# Minibinder mutations against a Bacillota DNA ligase

The target is an ATP-dependent DNA ligase from Bacillota, possibly just one domain of it.

Target sequence: MPGARSRDWLKVKRRSEMLAVVVGYTNPTGRPGGLLLGAYRDGRLRYIGRVGSGLSGADLAAIRHHLPSGPCPLAEIPRLRERFGGDPGPVVWVEPLLTVRVSFTEWTEEGRLRDPVVVGFSAEPPEAAVIP

Starting binder sequence: MSKKEEVEELKRQAEELADQITSEAVKNFEANGGSETKAQRRRRRRMQRQLLLLALAYFAAAFPYRKQQ

In silico complex, binder last:
Amino acid sequence: MPGARSRDWLKVKRRSEMLAVVVGYTNPTGRPGGLLLGAYRDGRLRYIGRVGSGLSGADLAAIRHHLPSGPCPLAEIPRLRERFGGDPGPVVWVEPLLTVRVSFTEWTEEGRLRDPVVVGFSAEPPEAAVIP
Amino acid sequence: MSKKEEVEELKRQAEELADQITSEAVKNFEANGGSETKAQRRRRRRMQRQLLLLALAYFAAAFPYRKQQ
């Protein structure tokens, strides 16, 4: 039985999980948007990606209604307008208070979450959301 | 109830619910060999939404950003 060792099936990526802080949301009109996520590295709040999966419309509505909006809380304003992805649409930045647990497959080379899914909410403080 | 007591009560309630969610997840994992039934998933999602609302209320009370008119 050549070639097909049991280790070939181990290439299926496992999902990681982390705590992230909500830093904003997209597309505030009509259509369900997603959450913009951040996490701390060296005490600086960094953008780590956008997530839409794992959220109900009621969850998004509650977040949009209750989280105070304000200036971008990130250490650097991220490039959300990518040449490959086009204009991301309107963004509303929020006070970085709410934490969520998010699963993902890997970190991209740009330091973003690949395939993120919200798996739970959290009462942990935002400073607990650190980049591993 | 004072503002301080309200904030502490909200935090306690959120932490208690978070602990309950974790405890139930561990119990269900041990009982079902890592599987989650439909009923368990629905209950977990319901509890997660309750935690979201508690966390939002806690943050609103602890960080009194004006949401008034």
């Amino acid at each position: 039985m050549p070639g097909a060792r049991s280790r070939d099936w181990l290439k299926v990526k496992r999902r990681s999980e982390m705590l992230a802080v909500v830093v904003g949301y997209t597309n505030p009109t009509g259509r369900p948007g997603g959450l913009l996520l951040g996490a701390y590295r060296d005490g600086r709040l960094r953008y780590i990606g956008r997530v839409g999966s794992g959220l109900s419309g009621a969850d998004l509505a509650a977040i949009r209604h209750h989280l105070p909006s304000g200036p971008c809380p990130l250490a650097e304003i991220p490039r959300l307008r990518e040449r490959f992805g086009g204009d991301p649409g309107p963004v509303v930045w929020v006070e970085p208070l709410l934490t969520v647990r998010v699963s993902f497959t890997e970190w991209t080379e740009e330091g973003r979450l690949r395939d993120p899914v919200v798996v739970g909410f959290s009462a942990e403080p935002p400073e607990a959301a650190v980049i591993p | 109830m004072s503002k301080k007591e309200e904030v502490e009560e909200l935090k306690r309630q959120a932490e208690e619910l978070a602990d309950q969610i974790t405890s139930e997840a561990v119990k269900n994992f041990e009982a079902n060999g890592g599987s989650e039934t439909k009923a368990q998933r629905r209950r977990r999602r319901r509890m997660q939404r309750q935690l979201l609302l508690l966390a939002l209320a806690y943050f609103a009370a602890a960080f009194p950003y004006r949401k008034q008119q």

All structures and binding outcomes here are computer predictions, not measurements.

## Along the binder's second helix

If Gln48Met were the only difference from the starting binder, our first reference, would binding remain the same?

No, it is predicted to fall sharply. In the reference, Gln48 on the binder's second helix rests against target Gly120 and hydrogen-bonds to the backbone of target Phe121, both in a strand. With methionine, the model finds no reliable placement for the binder. Methionine is similar in length but lacks the amide, so the missing hydrogen bond is a plausible cause. The reference is unchanged.

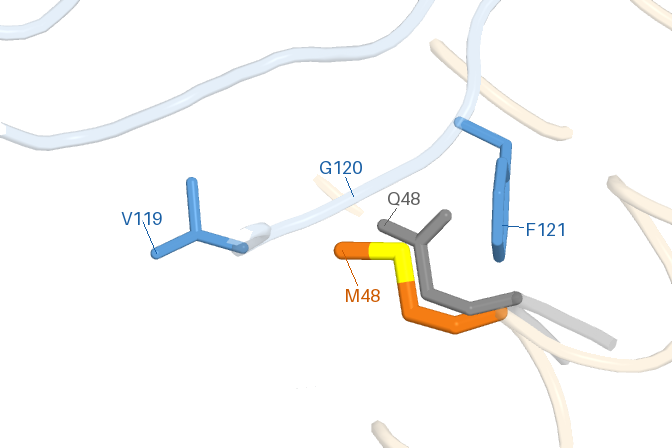
Gln48Met beside target Val119, Gly120 and Phe121, with the old side chain in gray, the new one in orange and target residues in blue. The close-ups each come from a single predicted structure, whose polar contacts are dashed; only those that persist from model to model count as bonds in the text.

Would Phe63Arg strengthen the binder's grip on the target?

Yes, the predicted grip is stronger. Binder Phe63 lies against target Leu97, whereas arginine forms a salt bridge with target Glu95, a nearby loop residue. Elsewhere, binder Ala55 and Phe59 gain contact with target Ala123, and binder Leu56 with target Leu98, while binder Tyr65 leaves target Pro68. The charge pair and the rearranged packing may both contribute. This mutant becomes the reference.

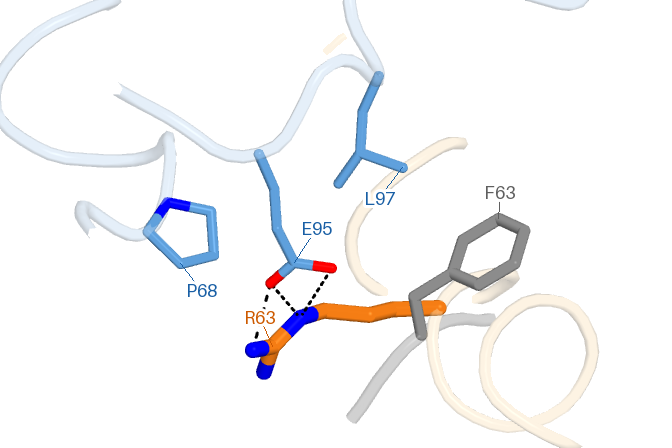
Phe63Arg with target Pro68, Glu95 and Leu97.

What does Gln48Arg do to the interaction with the target?

It loosens the modelled interaction. In this reference, binder Gln48 hydrogen-bonds to the backbone of target Val119 and Phe121 and packs against Gly120. Arginine still touches Phe121, but its hydrogen bond goes to the backbone of target Gly54 instead. Glutamine's amide can both donate and accept hydrogen bonds, which suits an exposed strand edge, while the longer arginine can only donate. That may be why it is a poorer substitute. Gln48 stays.

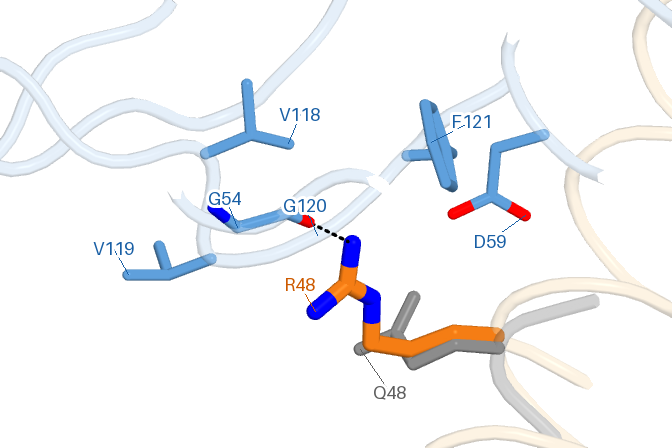
Gln48Arg with target Gly54, Asp59 and Val118 through Phe121.

## The first helix and the patch around target Phe121

Is Thr22Gln likely to improve, impair or maintain binding?

It is predicted to improve binding. Thr22, on the binder's first helix, only grazes target Arg101, and glutamine makes no lasting contact with the target, so the contacts do not explain the gain. Glutamine generally favors a helix more than threonine does, but an effect on the binder's fold is only a guess. The mutation joins Phe63Arg in the reference.

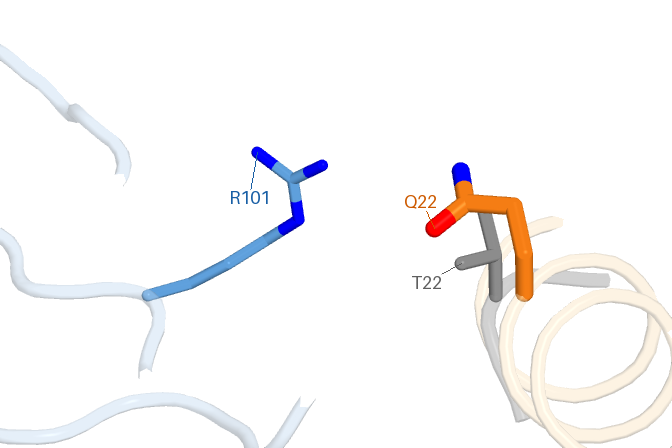
Thr22Gln near target Arg101.

With Gln48Gly as the only change to the reference, would binding stay the same?

No, a large decrease is predicted. Without a side chain, binder position 48 loses its packing on target Gly120 and its hydrogen bond to Phe121, which it now merely brushes. Binder Ala55 also parts from target Ala123, and binder Arg66 from target Pro126. Glycine may weaken the helix too, but what it shares with methionine and arginine is the loss of glutamine's bond to the Phe121 backbone. That bond appears to anchor the binder, and Gln48 is kept.

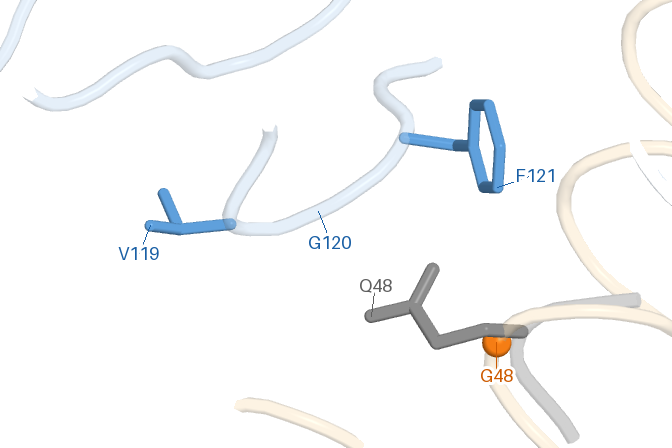
Gln48Gly beside target Val119, Gly120 and Phe121.

Would Leu51His give the binder a firmer hold?

No, the predicted hold is much weaker. Binder Leu51, about one helical turn from Gln48, packs against target Phe121. With histidine there, the binder's position on the target becomes uncertain. A polar, rigid ring is probably a poor replacement for leucine's nonpolar branches against this phenylalanine. The reference keeps Leu51.

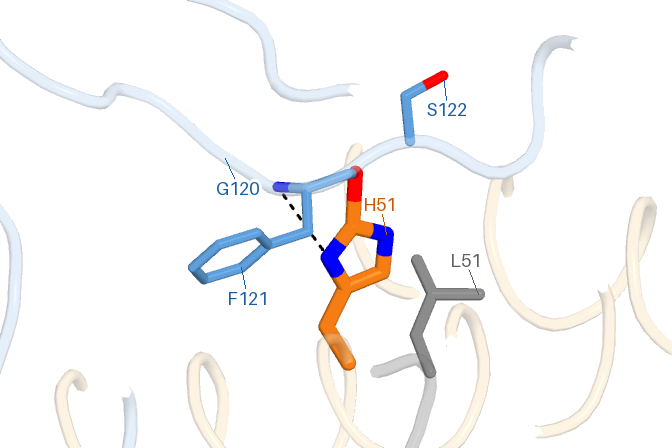
Leu51His with target Gly120, Phe121 and Ser122.

## Toward the C-terminal end of the second helix

How does Phe59Arg affect the interaction?

It loosens the predicted interaction greatly. Binder Phe59 covers a nonpolar patch formed by target Leu97, Leu98 and Ala123. Arginine hydrogen-bonds to the backbone of target Leu97, Ala123 and Glu124 and touches Leu97 and Pro125, but it no longer packs on Leu98. Binder Ala55 also loses target Ala123, and binder Arg66 loses both its contact with target Pro126 and its salt bridge to Glu127. The new hydrogen bonds apparently cannot repay the cost of putting a charge on this greasy surface. Phe59 remains.

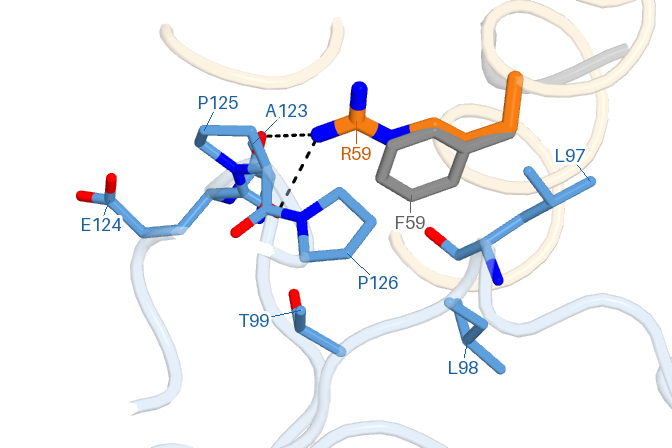
Phe59Arg among target Leu97 through Thr99 and Ala123 through Pro126.

Should Leu56Ile be expected to improve, impair or maintain binding?

It is expected to impair binding. Binder Leu56 fits among target Ala62 and His66, on a helix, and Leu67 and Leu98, in loops. Isoleucine keeps only the His66 contact. The two side chains have the same atoms, but isoleucine branches closer to the backbone, so this site seems to select for shape as well as hydrophobicity. Leu56 is retained.

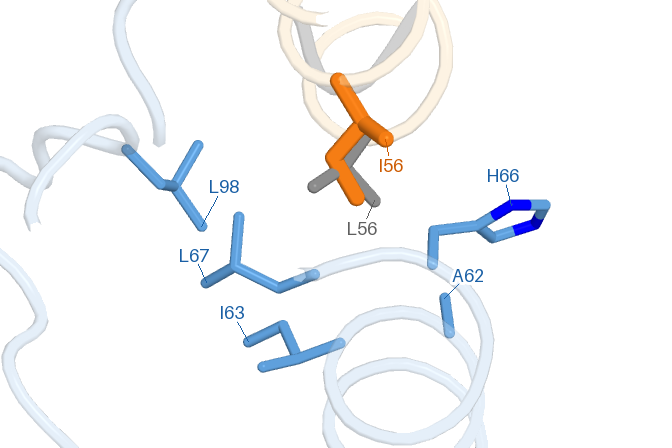
Leu56Ile with target Ala62, Ile63, His66, Leu67 and Leu98.

If the reference carried Arg63Asn, would binding be unchanged?

No, it is computed to drop steeply. Binder Arg63 lies against target Pro68 and Glu95 and forms a salt bridge with the latter. The short, neutral asparagine makes only glancing contact with target Glu95 and Leu97, and binder Arg66 comes away from target Pro126 and Glu127. Asparagine offers neither arginine's charge and reach nor the packing surface of the original phenylalanine, which probably accounts for the loss. Arg63 stays.

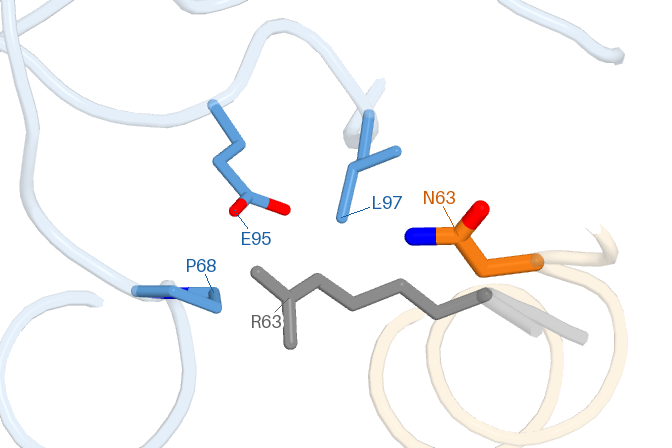
Arg63Asn with target Pro68, Glu95 and Leu97.

Does Arg66Glu strengthen the grip?

No, it weakens the modelled grip. Near the binder's C-terminus, Arg66 packs on target Pro126 and pairs with Glu127. Glutamate holds no stable contact with the target. Binder Leu56 also loses its packing on target Leu98, and binder Arg63 its packing on Glu95. Reversing the charge removes a salt bridge and probably adds repulsion from the target's glutamates. Arg66 is kept.

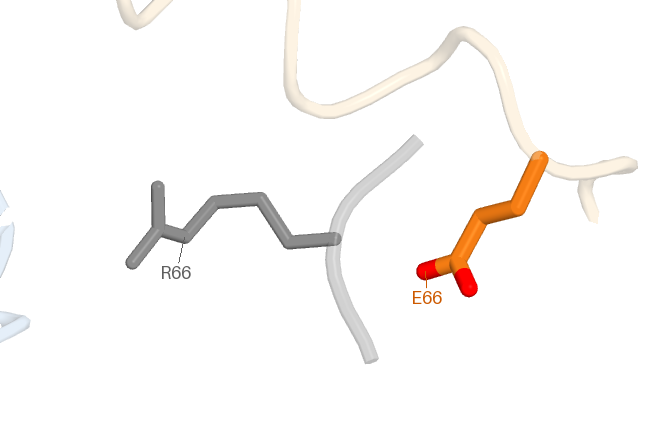
Arg66Glu, with the old binder laid onto the new pose and no target residue close enough to be drawn.

## The middle of the second helix and the surrounding surface

What does Ala55Met do to the interaction?

It tightens the predicted interaction. Both alanine and methionine at binder position 55 touch target Ala123, but the longer, flexible methionine can cover more nonpolar surface. The neighboring contacts shift as well. Binder Phe59 trades target Ala123 for Leu67, and binder Arg66 gains a salt bridge with target Glu95. Binder Leu56 stops packing on target Leu98, and binder Arg63 stops packing on Glu95. The gain may come from better filling, from this reseating, or from both. The mutant becomes the reference.

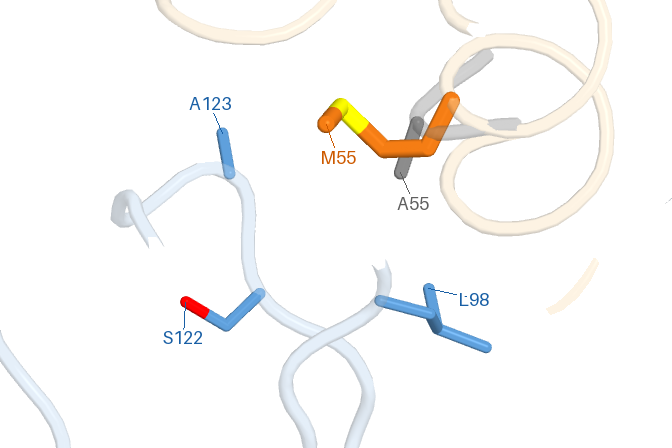
Ala55Met with target Leu98, Ser122 and Ala123.

Is binding likely to be improved, impaired or maintained by Asn28Asp?

It is predicted to be maintained. Position 28 is on the binder's first helix, and neither asparagine nor aspartate engages the target consistently. The added negative charge seems to have no target partner to attract or repel. The mutation is not carried forward.

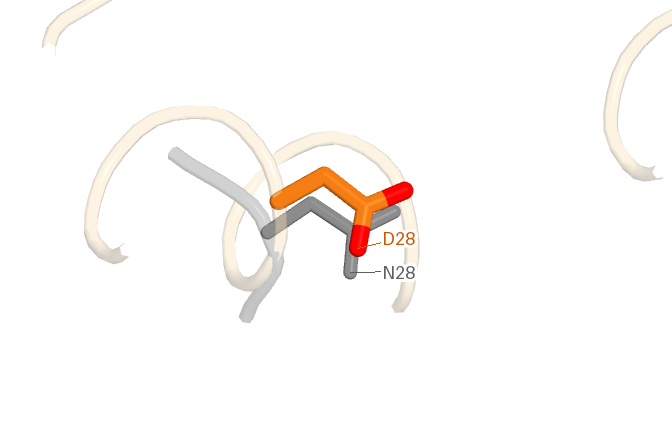
Asn28Asp, with no target residue near enough to be shown.

If Leu52Ala alone were introduced, would binding remain the same?

No, the model predicts a large loss. Binder Leu52 sits among target Asp59, Ile63, Leu98 and Phe121, where a helix, a loop and a strand meet. The alanine mutant yields no trustworthy bound arrangement. Trimming leucine to a methyl group would leave this largely nonpolar pocket unfilled, which suggests that Leu52 is a central anchor. It stays in the reference.

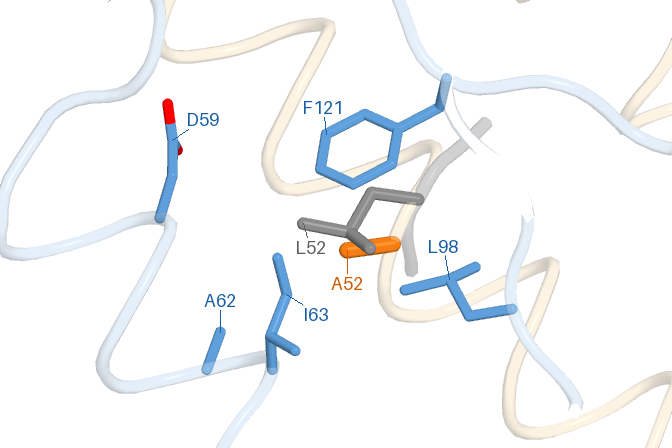
Leu52Ala with target Asp59, Ala62, Ile63, Leu98 and Phe121.

Would Arg45Lys make the binder grip more strongly?

No, predicted binding stays roughly where it was. Although position 45 is on the binder's second helix, neither side chain has a persistent contact with the target. The swap also preserves the positive charge, so it says little about whether charge matters here. The reference keeps Arg45.

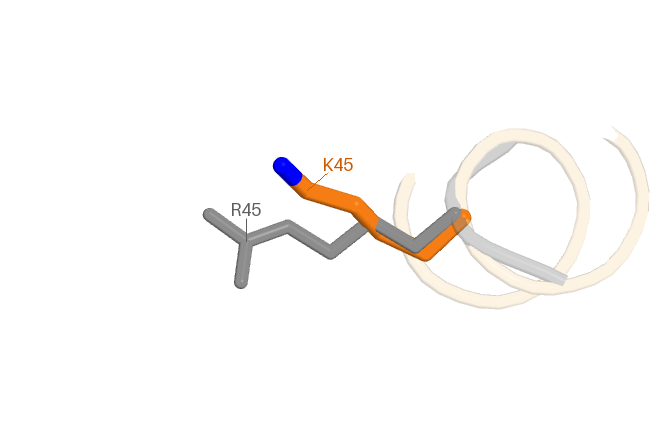
Arg45Lys, with no target residue within drawing distance.

What effect does Lys27Ala have on the interaction?

Nothing notable, as the computed interaction holds. Lys27, on the binder's first helix, has no regular partner on the target, and neither does alanine. Its charge and length appear dispensable, and alanine suits a helix well. With no gain, the mutation is left out.

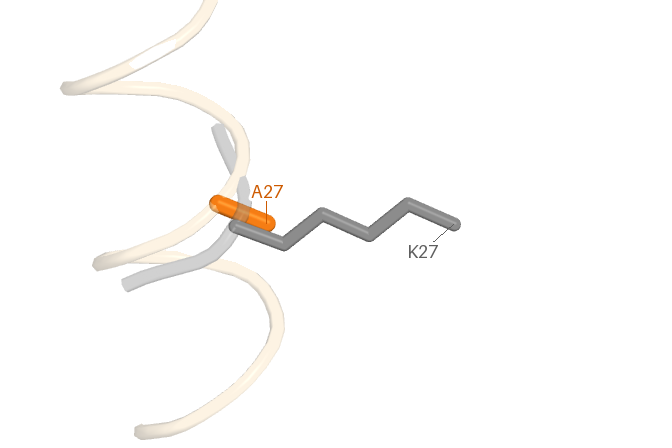
Lys27Ala, with no target residue close enough to appear.

Would you expect Phe59Leu to improve, impair or maintain binding?

It is expected to maintain binding. Binder Phe59 now packs against target Leu67, Leu97 and Leu98. Leucine gives up Leu67 but still rests on Leu97 and Leu98. Set beside the arginine mutant, this suggests that the position needs a sizeable nonpolar side chain, though not necessarily an aromatic one. The reference retains Phe59.

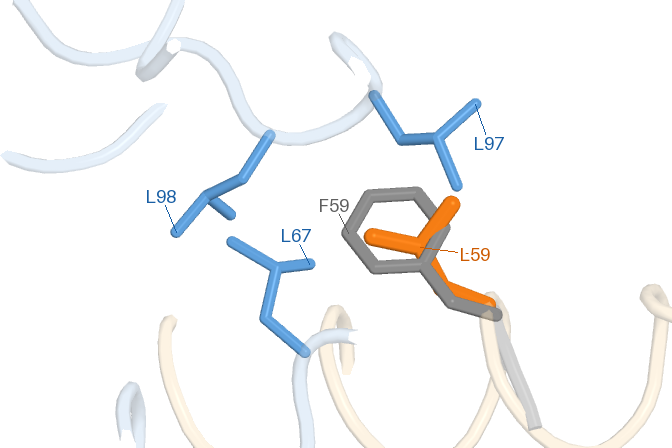
Phe59Leu with target Leu67, Leu97 and Leu98.

## What the target wants from a binder

The best design is Thr22Gln/Ala55Met/Phe63Arg. It is predicted to bind much better than the starting binder, and its interface is modelled with confidence.

Final binder sequence: MSKKEEVEELKRQAEELADQIQSEAVKNFEANGGSETKAQRRRRRRMQRQLLLLMLAYFAAARPYRKQQ

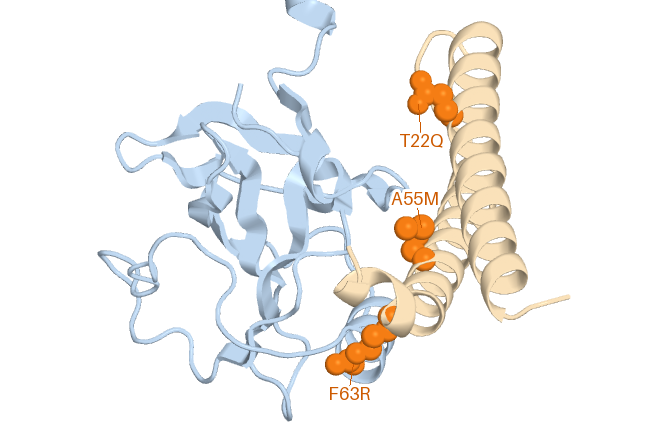
The whole final complex, with the target in pale blue, the binder in pale orange and the side chains that differ from the start as orange spheres.

The predictions favor an interface carried by the binder's second helix, with a nonpolar middle and polar contacts at either end. At one end, they favor glutamine at binder position 48, hydrogen-bonded to the backbone of target Phe121. In the middle, they favor binder Leu51 against target Phe121 and Ser122, Leu52 in the pocket between target Ile63, Leu98 and Phe121, and Leu56 against target Ala62, His66 and Leu67. Methionine does better than alanine at binder position 55, beside target Ala123, and either phenylalanine or leucine serves at position 59, over target Leu97 and Leu98.

At the other end, the predictions favor arginine at binder positions 63 and 66, near the target's glutamates. The exact pairing varies between models: Arg63 bridges to target Glu95 when first introduced, but in the final complex it is Arg66 that pairs with Glu95 while packing on target Leu97. Glutamine at binder position 22 is also favored, for reasons the contacts do not reveal, and the swaps tried at 27, 28 and 45 make little difference.

On the binder, the predictions argue against replacing Gln48, putting histidine at 51 or arginine at 59, shrinking Leu52, and moving the branch of Leu56 closer to the backbone. They also disfavor a short, neutral side chain at 63 and a negative charge at 66.